Biochemist: The target is a phosphoribosyltransferase domain-containing protein from the Parcubacteria group.

Target sequence: MKPPCSCCRYYRGHEFEKDVDRLWQMLLDINFDGVYGPPRGGLTLATALSHRLDIPQFLDGPKSRQTLVVDDIADKGTTLRPFADKGNLIITLFYHKQSITIPNIWLHEKKNKFIIYFWEKQECVNKNKSRS

Starting minibinder: MEKYLKKVKGMSLEEQVEFIEKIGEELKNDPDSGLSEEELKELEKLFLKVMRKFIKVNIDPETGFLSNDEVQQRRRLLQEIYTVMIELEEKKQ

Here is the predicted structure of the unmutated complex.
């Protein structure tokens, strides 16, 4: 990996594998009817947890308060607010302290960095800007 | 720290949560606390077991809520501590 700029944090596949295992271990005792991840950001985590927990993945929203709701990040928190208000359990990989929605579980703090996920084709802006 | 971790594994859930809150405050104030990679792995194993039990006891799908404000504040503190532990583990790899 090229030297990272101070404004970006790369989130790699091996981190994701370990994080899914961590979340799975926390969630084993809860009987969810399924998992929903708001598209597009929530889809990767939702699919991974659907497999690990052996529960259905819903594509058009939670089916009940017993649906696990997941996203890559709670940044502004607006996408997740309706689900939090209904009482769904909310899980994210990243949390920005300015979010209006506080997830029930998160693993990493954003810390004012731009998160570049391994499943995306984005590059750090500083690197790209110097070449444009 | 290692011998205290062995003792804590036999304690009640409330005592384990109190231990995690205490050590988490120490880690926030002194991130280079001298914990070995092995000690951090054992601490994380304990933390995951404690979080699993804490979440189950304090989240009830039928009532829909971690309704008590003190319980919610405590859960958020535990999550902040876990974030620090993950960061420390990544530094030691």
């Amino acid at each position: 990996m090229k030297p990272p700029c101070s404004c970006c944090r790369y989130y790699r596949g091996h981190e994701f594998e370990k994080d899914v295992d961590r979340l799975w271990q926390m969630l084993l005792d809860i009987n969810f009817d399924g998992v929903y991840g708001p598209p597009r950001g929530g889809l990767t985590l939702a699919t991974a947890l659907s497999h690990r927990l052996d529960i259905p993945q819903f594509l058009d929203g939670p089916k009940s308060r017993q649906t696990l709701v997941v996203d890559d990040i709670a940044d502004k928190g607006t996408t997740l607010r309706p689900f939090a208000d209904k009482g769904n359990l909310i899980i994210t990989l990243f949390y920005h302290k300015q979010s209006i929605t506080i997830p029930n579980i998160w693993l990493h703090e954003k810390k004012n960095k731009f998160i570049i996920y391994f499943w995306e084709k984005q590059e750090c802006v500083n690197k790209n800007k110097s070449r444009s | 720290m290692e011998k205290y971790l062995k003792k804590v594994k036999g304690m009640s859930l409330e005592e384990q949560v109190e231990f995690i809150e205490k050590i988490g405050e120490e880690l926030k104030n002194d991130p280079d606390s001298g914990l070995s990679e092995e000690e951090l792995k054992e601490l994380e194993k304990l933390f995951l077991k404690v979080m699993r039990k804490f979440i189950k006891v304090n989240i009830d799908p039928e009532t829909g809520f971690l309704s008590n404000d003190e319980v919610q504040q405590r859960r958020r503190l535990l999550q902040e501590i876990y974030t620090v532990m993950i960061e420390l583990e990544e530094k030691k790899q």

Structural biologist: All the structures and effects here are a model's predictions, and real binding may differ.

Biochemist: What do Q79E and T83N, in the binder's fourth helix, do?

Structural biologist: They are predicted to weaken binding greatly. Binder Gln79 hydrogen-bonds to the backbone of target Trp106, and binder Thr83 to that tryptophan and the backbone of target Leu107. Neither replacement holds a steady contact, though their separate costs are unclear. The starting design remains the reference.

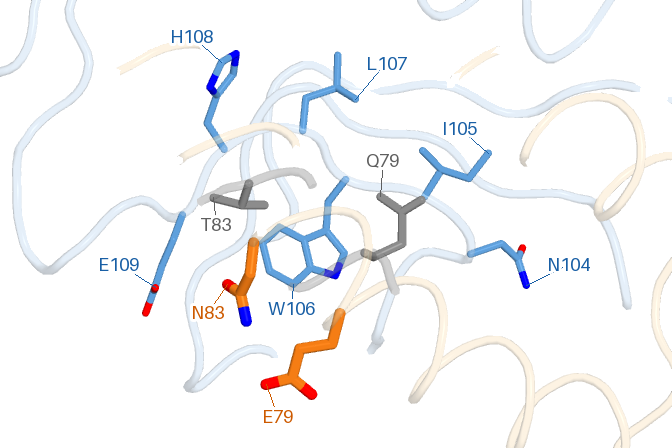
Q79E and T83N beside target Ile105, Trp106, Leu107 and His108, with old side chains gray, new ones orange and target residues blue. Dashes in these pictures mark polar contacts in a single prediction; a bond that most other predictions lack is treated as absent in the text.

Biochemist: What about L48Q in helix 3, with Q79N and E90K in helix 4?

Structural biologist: This combination is predicted to strengthen binding and becomes the reference. Binder position 48 trades target Arg22 for Gln25 while staying against Met26, and the shorter Asn79 keeps the backbone bond to target Trp106. At position 90, glutamate pairs with target Arg9 near the like-charged Glu15; lysine reverses that arrangement. No single mutation can take the credit.

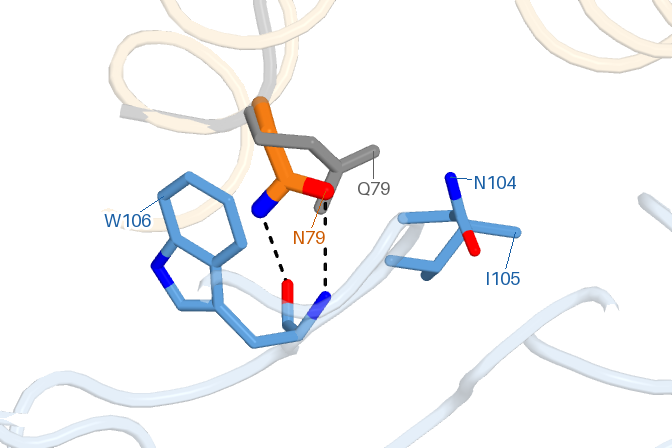
Q79N beside target Asn104, Ile105 and Trp106.

Biochemist: How do the loop mutations P61H and G64Q fare alongside T83I?

Structural biologist: Binding is predicted to weaken sharply, so they are dropped. The new loop residues only graze the target. Binder Thr83 rests against target Trp106 and Leu107, whereas isoleucine merely brushes the tryptophan. The binder shifts, and its Glu44 loses a salt bridge to target Arg22.

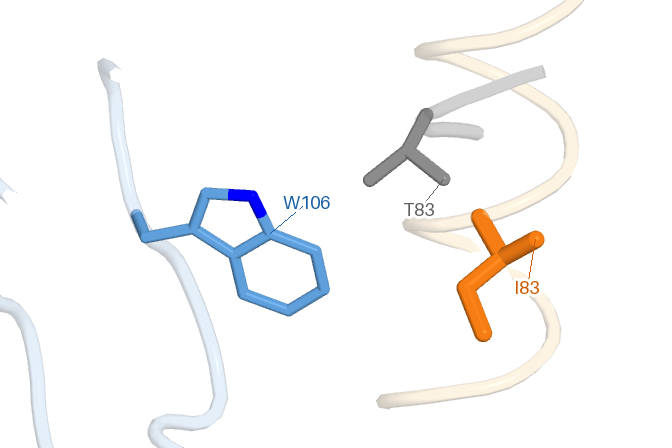
T83I near target Trp106, with the designs superimposed.

Biochemist: And G64F with Q93F, at the binder's C-terminus?

Structural biologist: The pair is predicted to weaken binding substantially. Binder Phe64 lies against target Arg65 and Gln66, offering more contact than glycine, but Phe93 loses the glutamine's hydrogen bond to target Lys18. The binder again shifts and loses its Glu44 bridge. Both replacements of Gly64 accompany a shift, so the loop may need glycine's flexibility, but neither is tested alone.

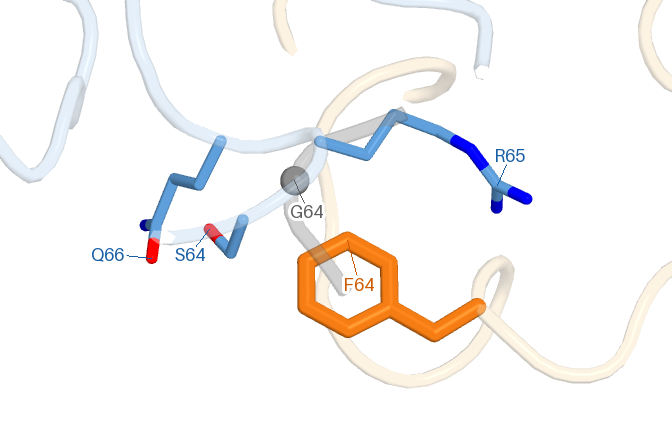
G64F near target Ser64, Arg65 and Gln66, with the designs superimposed.

Biochemist: What happens with R52W in helix 3 and R75K in helix 4?

Structural biologist: They are predicted to weaken binding severely. In the reference, binder Arg52 forms a salt bridge with target Asp29, bonds to the backbone of Gln25 and leans on Met26 and Leu28. Binder Arg75 bonds to the target backbone at Pro103 and Asn104. The variant cannot be placed reliably, so its contacts are unknown.

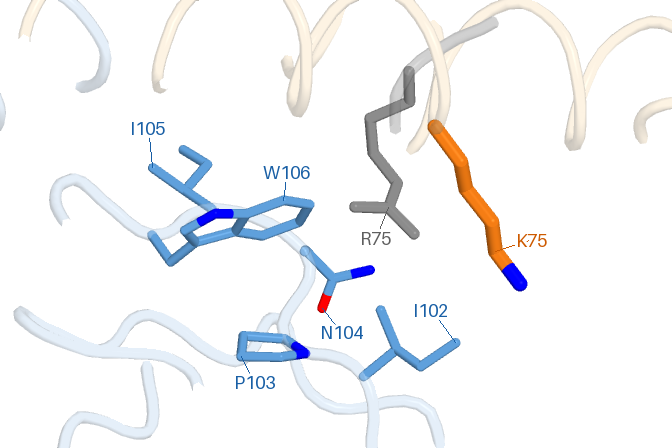
R75K overlaid on the reference pose, beside target Ile102 through Trp106.

Biochemist: What does R52Y do by itself?

Structural biologist: It is also predicted to weaken binding greatly, leaving no dependable placement. Changing position 52 is therefore enough. Tyrosine can donate a hydrogen bond, but lacks the positive charge that probably matters beside target Asp29.

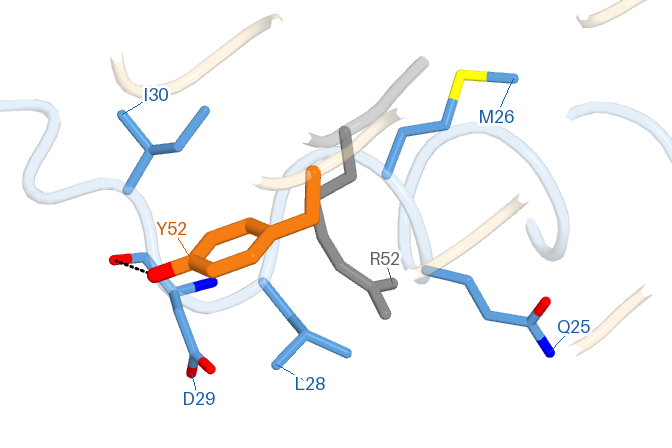
R52Y beside target Gln25, Met26, Leu28 and Asp29.

Biochemist: Suppose N79Q restores the original glutamine?

Structural biologist: That reversal is predicted to weaken binding markedly, so the binder keeps Asn79. Either amide bonds to the backbone of target Trp106, but with glutamine the binder shifts and its Glu44 bridge disappears. In this background, the extra methylene may force the helix to move to make the same bond.

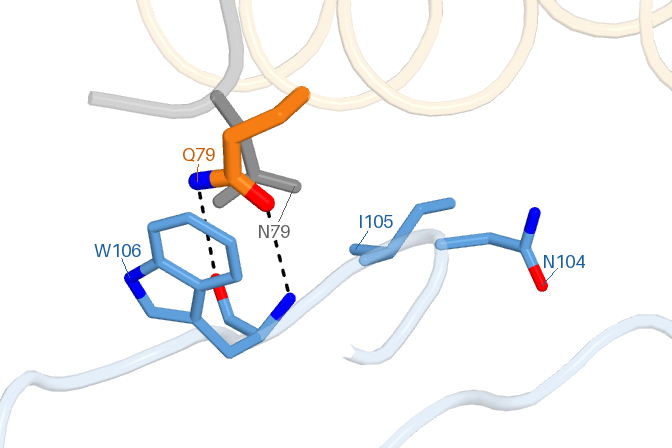
N79Q beside target Asn104, Ile105 and Trp106.

Biochemist: How does R52M compare with the reference?

Structural biologist: Methionine is predicted to weaken binding drastically, and no trustworthy arrangement emerges. It is long and flexible like arginine, yet cannot supply the salt bridge to target Asp29 or donate a hydrogen bond to the backbone. That suggests nonpolar contact alone is insufficient here.

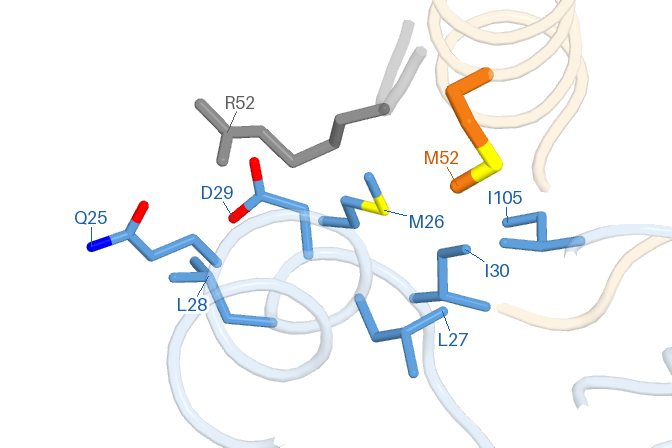
R52M beside target Gln25 through Ile30, and Ile105.

Biochemist: What about T63Q in the loop, with E80Q and E87Q in helix 4?

Structural biologist: Together they are predicted to weaken binding considerably. Binder Thr63 skims target Arg65, Lys86 and Gly87, binder Glu80 brushes target Trp106, and binder Glu87 has no stable partner. None of the glutamines holds a contact, and the binder docks differently. Removing two negative charges might matter, but these faint contacts do not explain the result.

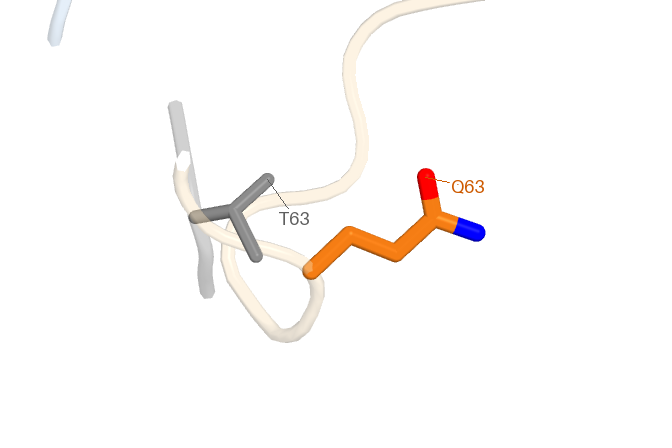
T63Q with the designs superimposed and no target residue near enough to draw.

Biochemist: And the charge reversal E62K in that loop?

Structural biologist: It is predicted to weaken binding, so the reference stands. Binder Glu62 lightly touches target Arg65, while lysine finds no lasting contact, perhaps because the positive charges repel. A backbone hydrogen bond between binder Phe65 and target Gly87 also goes.

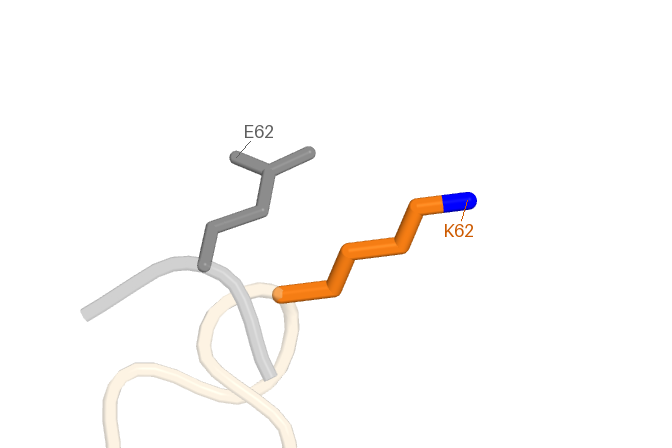
E62K with the designs superimposed and no target residue within drawing range.

Biochemist: Back in helix 3, what does Q48I do?

Structural biologist: Binding is predicted to weaken a great deal. Binder Gln48 sits against target Gln25 and Met26, whereas isoleucine engages neither steadily. The binder moves and loses its Glu44 bridge. A side chain branched close to the backbone may fit this spot poorly.

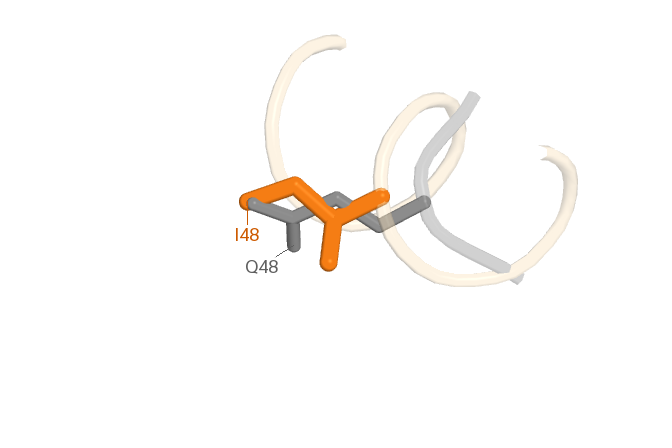
Q48I with the designs overlaid and no target residue close enough to show.

Biochemist: What comes of E44D, one turn away?

Structural biologist: This mutation is predicted to strengthen binding and joins the reference. Aspartate keeps the salt bridge to target Arg22 with a shorter side chain. Binder Gln48 moves from target Met26 to Arg22, and binder Lys56 regains contact with target Asp29, though some other contacts lapse. A less flexible acid may make the same bridge at a lower cost.

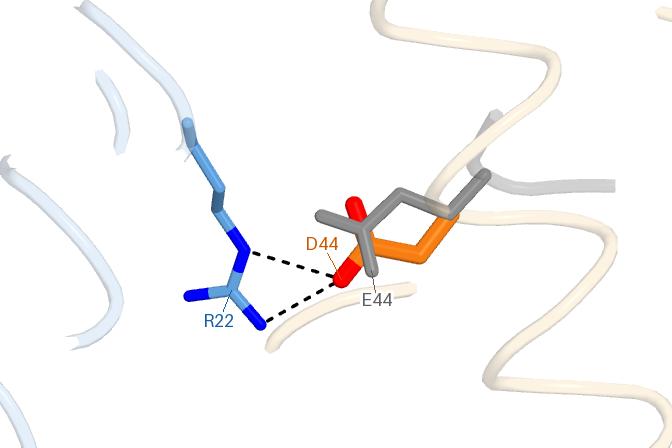
E44D beside target Arg22.

Biochemist: And a round combining L46V in helix 3 with R75M?

Structural biologist: The two are predicted to strengthen binding, and both carry forward. Position 46 has no steady target contact before or after. Binder Met75 gives up arginine's backbone bond to target Asn104 but lies against both Asn104 and Ile105. Elsewhere, binder Phe47 meets target Met26, and binder Tyr82 bonds to target Arg22. Nonpolar packing by methionine is a plausible cause, although valine could contribute indirectly.

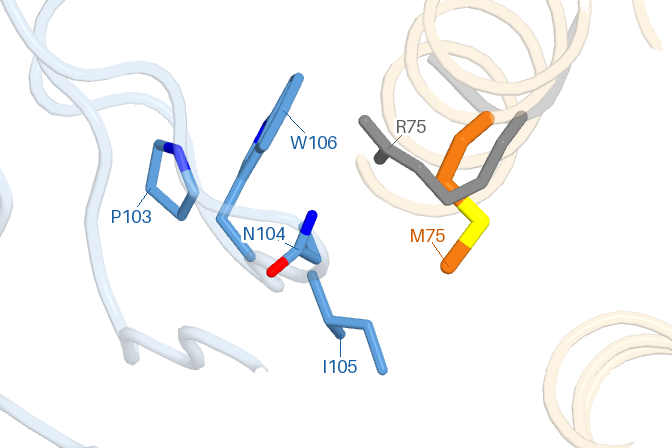
R75M beside target Pro103, Asn104, Ile105 and Trp106.

Biochemist: What about R52I, with F65W in the loop and Y82H in helix 4?

Structural biologist: This set is predicted to weaken binding heavily and is discarded. Binder Ile52 retains only target Met26, losing the bridge to Asp29. Binder His82 also keeps only that methionine, whereas tyrosine reaches target Arg22 and Leu107 too. Binder Trp65 covers target Leu89 and Asn104 as phenylalanine does, so the other two mutations are likelier causes.

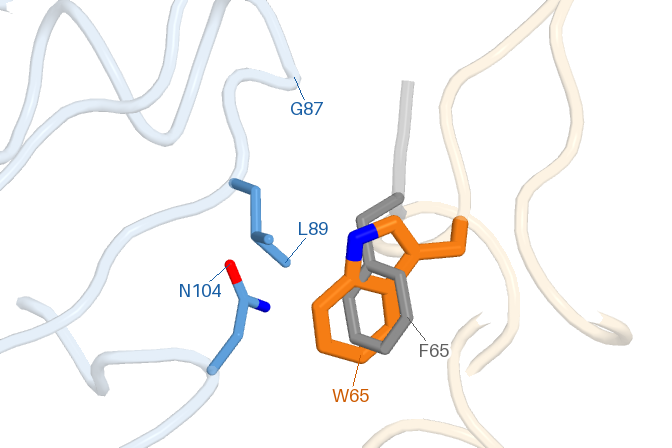
F65W beside target Gly87, Leu89 and Asn104.

Biochemist: How does I86L in helix 4 fare?

Structural biologist: Predicted binding is essentially unchanged, and the reference keeps Ile86. Both isomers nestle against target Arg22 and Leu107, suggesting that either provides enough nonpolar bulk. A few contacts appear elsewhere, while binder Tyr82 loses its hold on target Arg22.

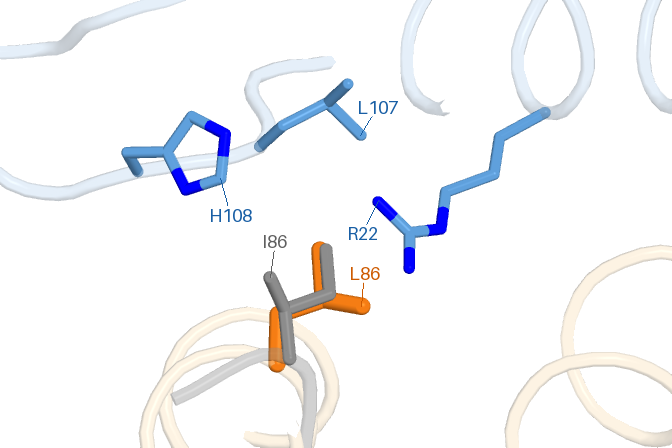
I86L beside target Arg22, Leu107 and His108.

Biochemist: And Q48L together with I86T?

Structural biologist: They are predicted to weaken binding greatly, so neither is kept. Binder Leu48 stays on target Arg22 but exchanges Gln25 for Met26. The binder's smaller, more polar Thr86 scarcely reaches target Arg22 and Leu107, and its Thr83 loses a hydrogen bond to target Trp106. Lost bulk at position 86 may be responsible, but the two effects cannot be separated.

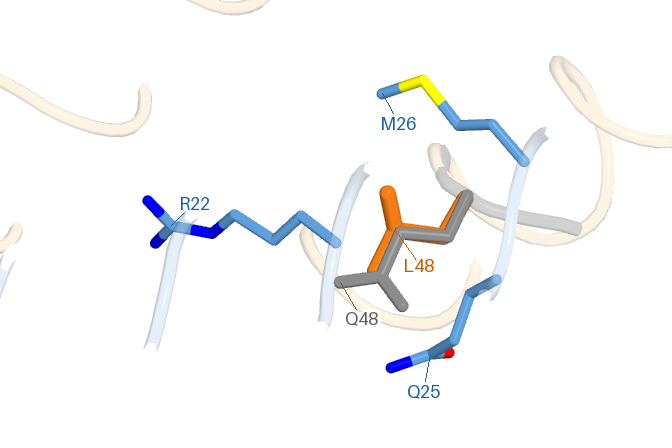
Q48L beside target Arg22, Gln25 and Met26.

Biochemist: Which design is best overall?

Structural biologist: The one carrying E44D, L46V, L48Q, R75M, Q79N and E90K, which together are predicted to strengthen binding greatly over the start.

Final sequence: MEKYLKKVKGMSLEEQVEFIEKIGEELKNDPDSGLSEEELKELDKVFQKVMRKFIKVNIDPETGFLSNDEVQQRMRLLNEIYTVMIELEKKKQ

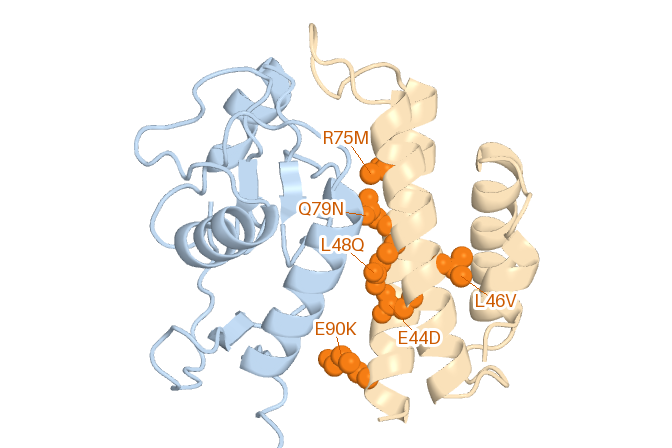
The whole final complex, with the target pale blue, the binder pale orange and side chains that differ from the start as orange spheres.

Biochemist: So what does this target want from a binder?

Structural biologist: The predictions favor two helices that combine charge pairs with nonpolar packing. On helix 3, they favor arginine at 52 for target Asp29, a short acid at 44 for target Arg22, and glutamine at 48 against target Arg22 and Gln25. Binder Phe47 and Met51 cover target Met26.

On helix 4, they favor asparagine at 79, bonding to the target backbone at Asn104 and Trp106, and isoleucine or leucine at 86 against target Arg22 and Leu107. The binder's Met75, Tyr82, Thr83 and Lys90 also appear suitable, though their support comes only from combined mutations.

The predictions argue against uncharged replacements at 52, isoleucine at 48, a longer amide at 79 and lysine at 62. Less certainly, they discourage bulk at 64 and a small polar residue at 86.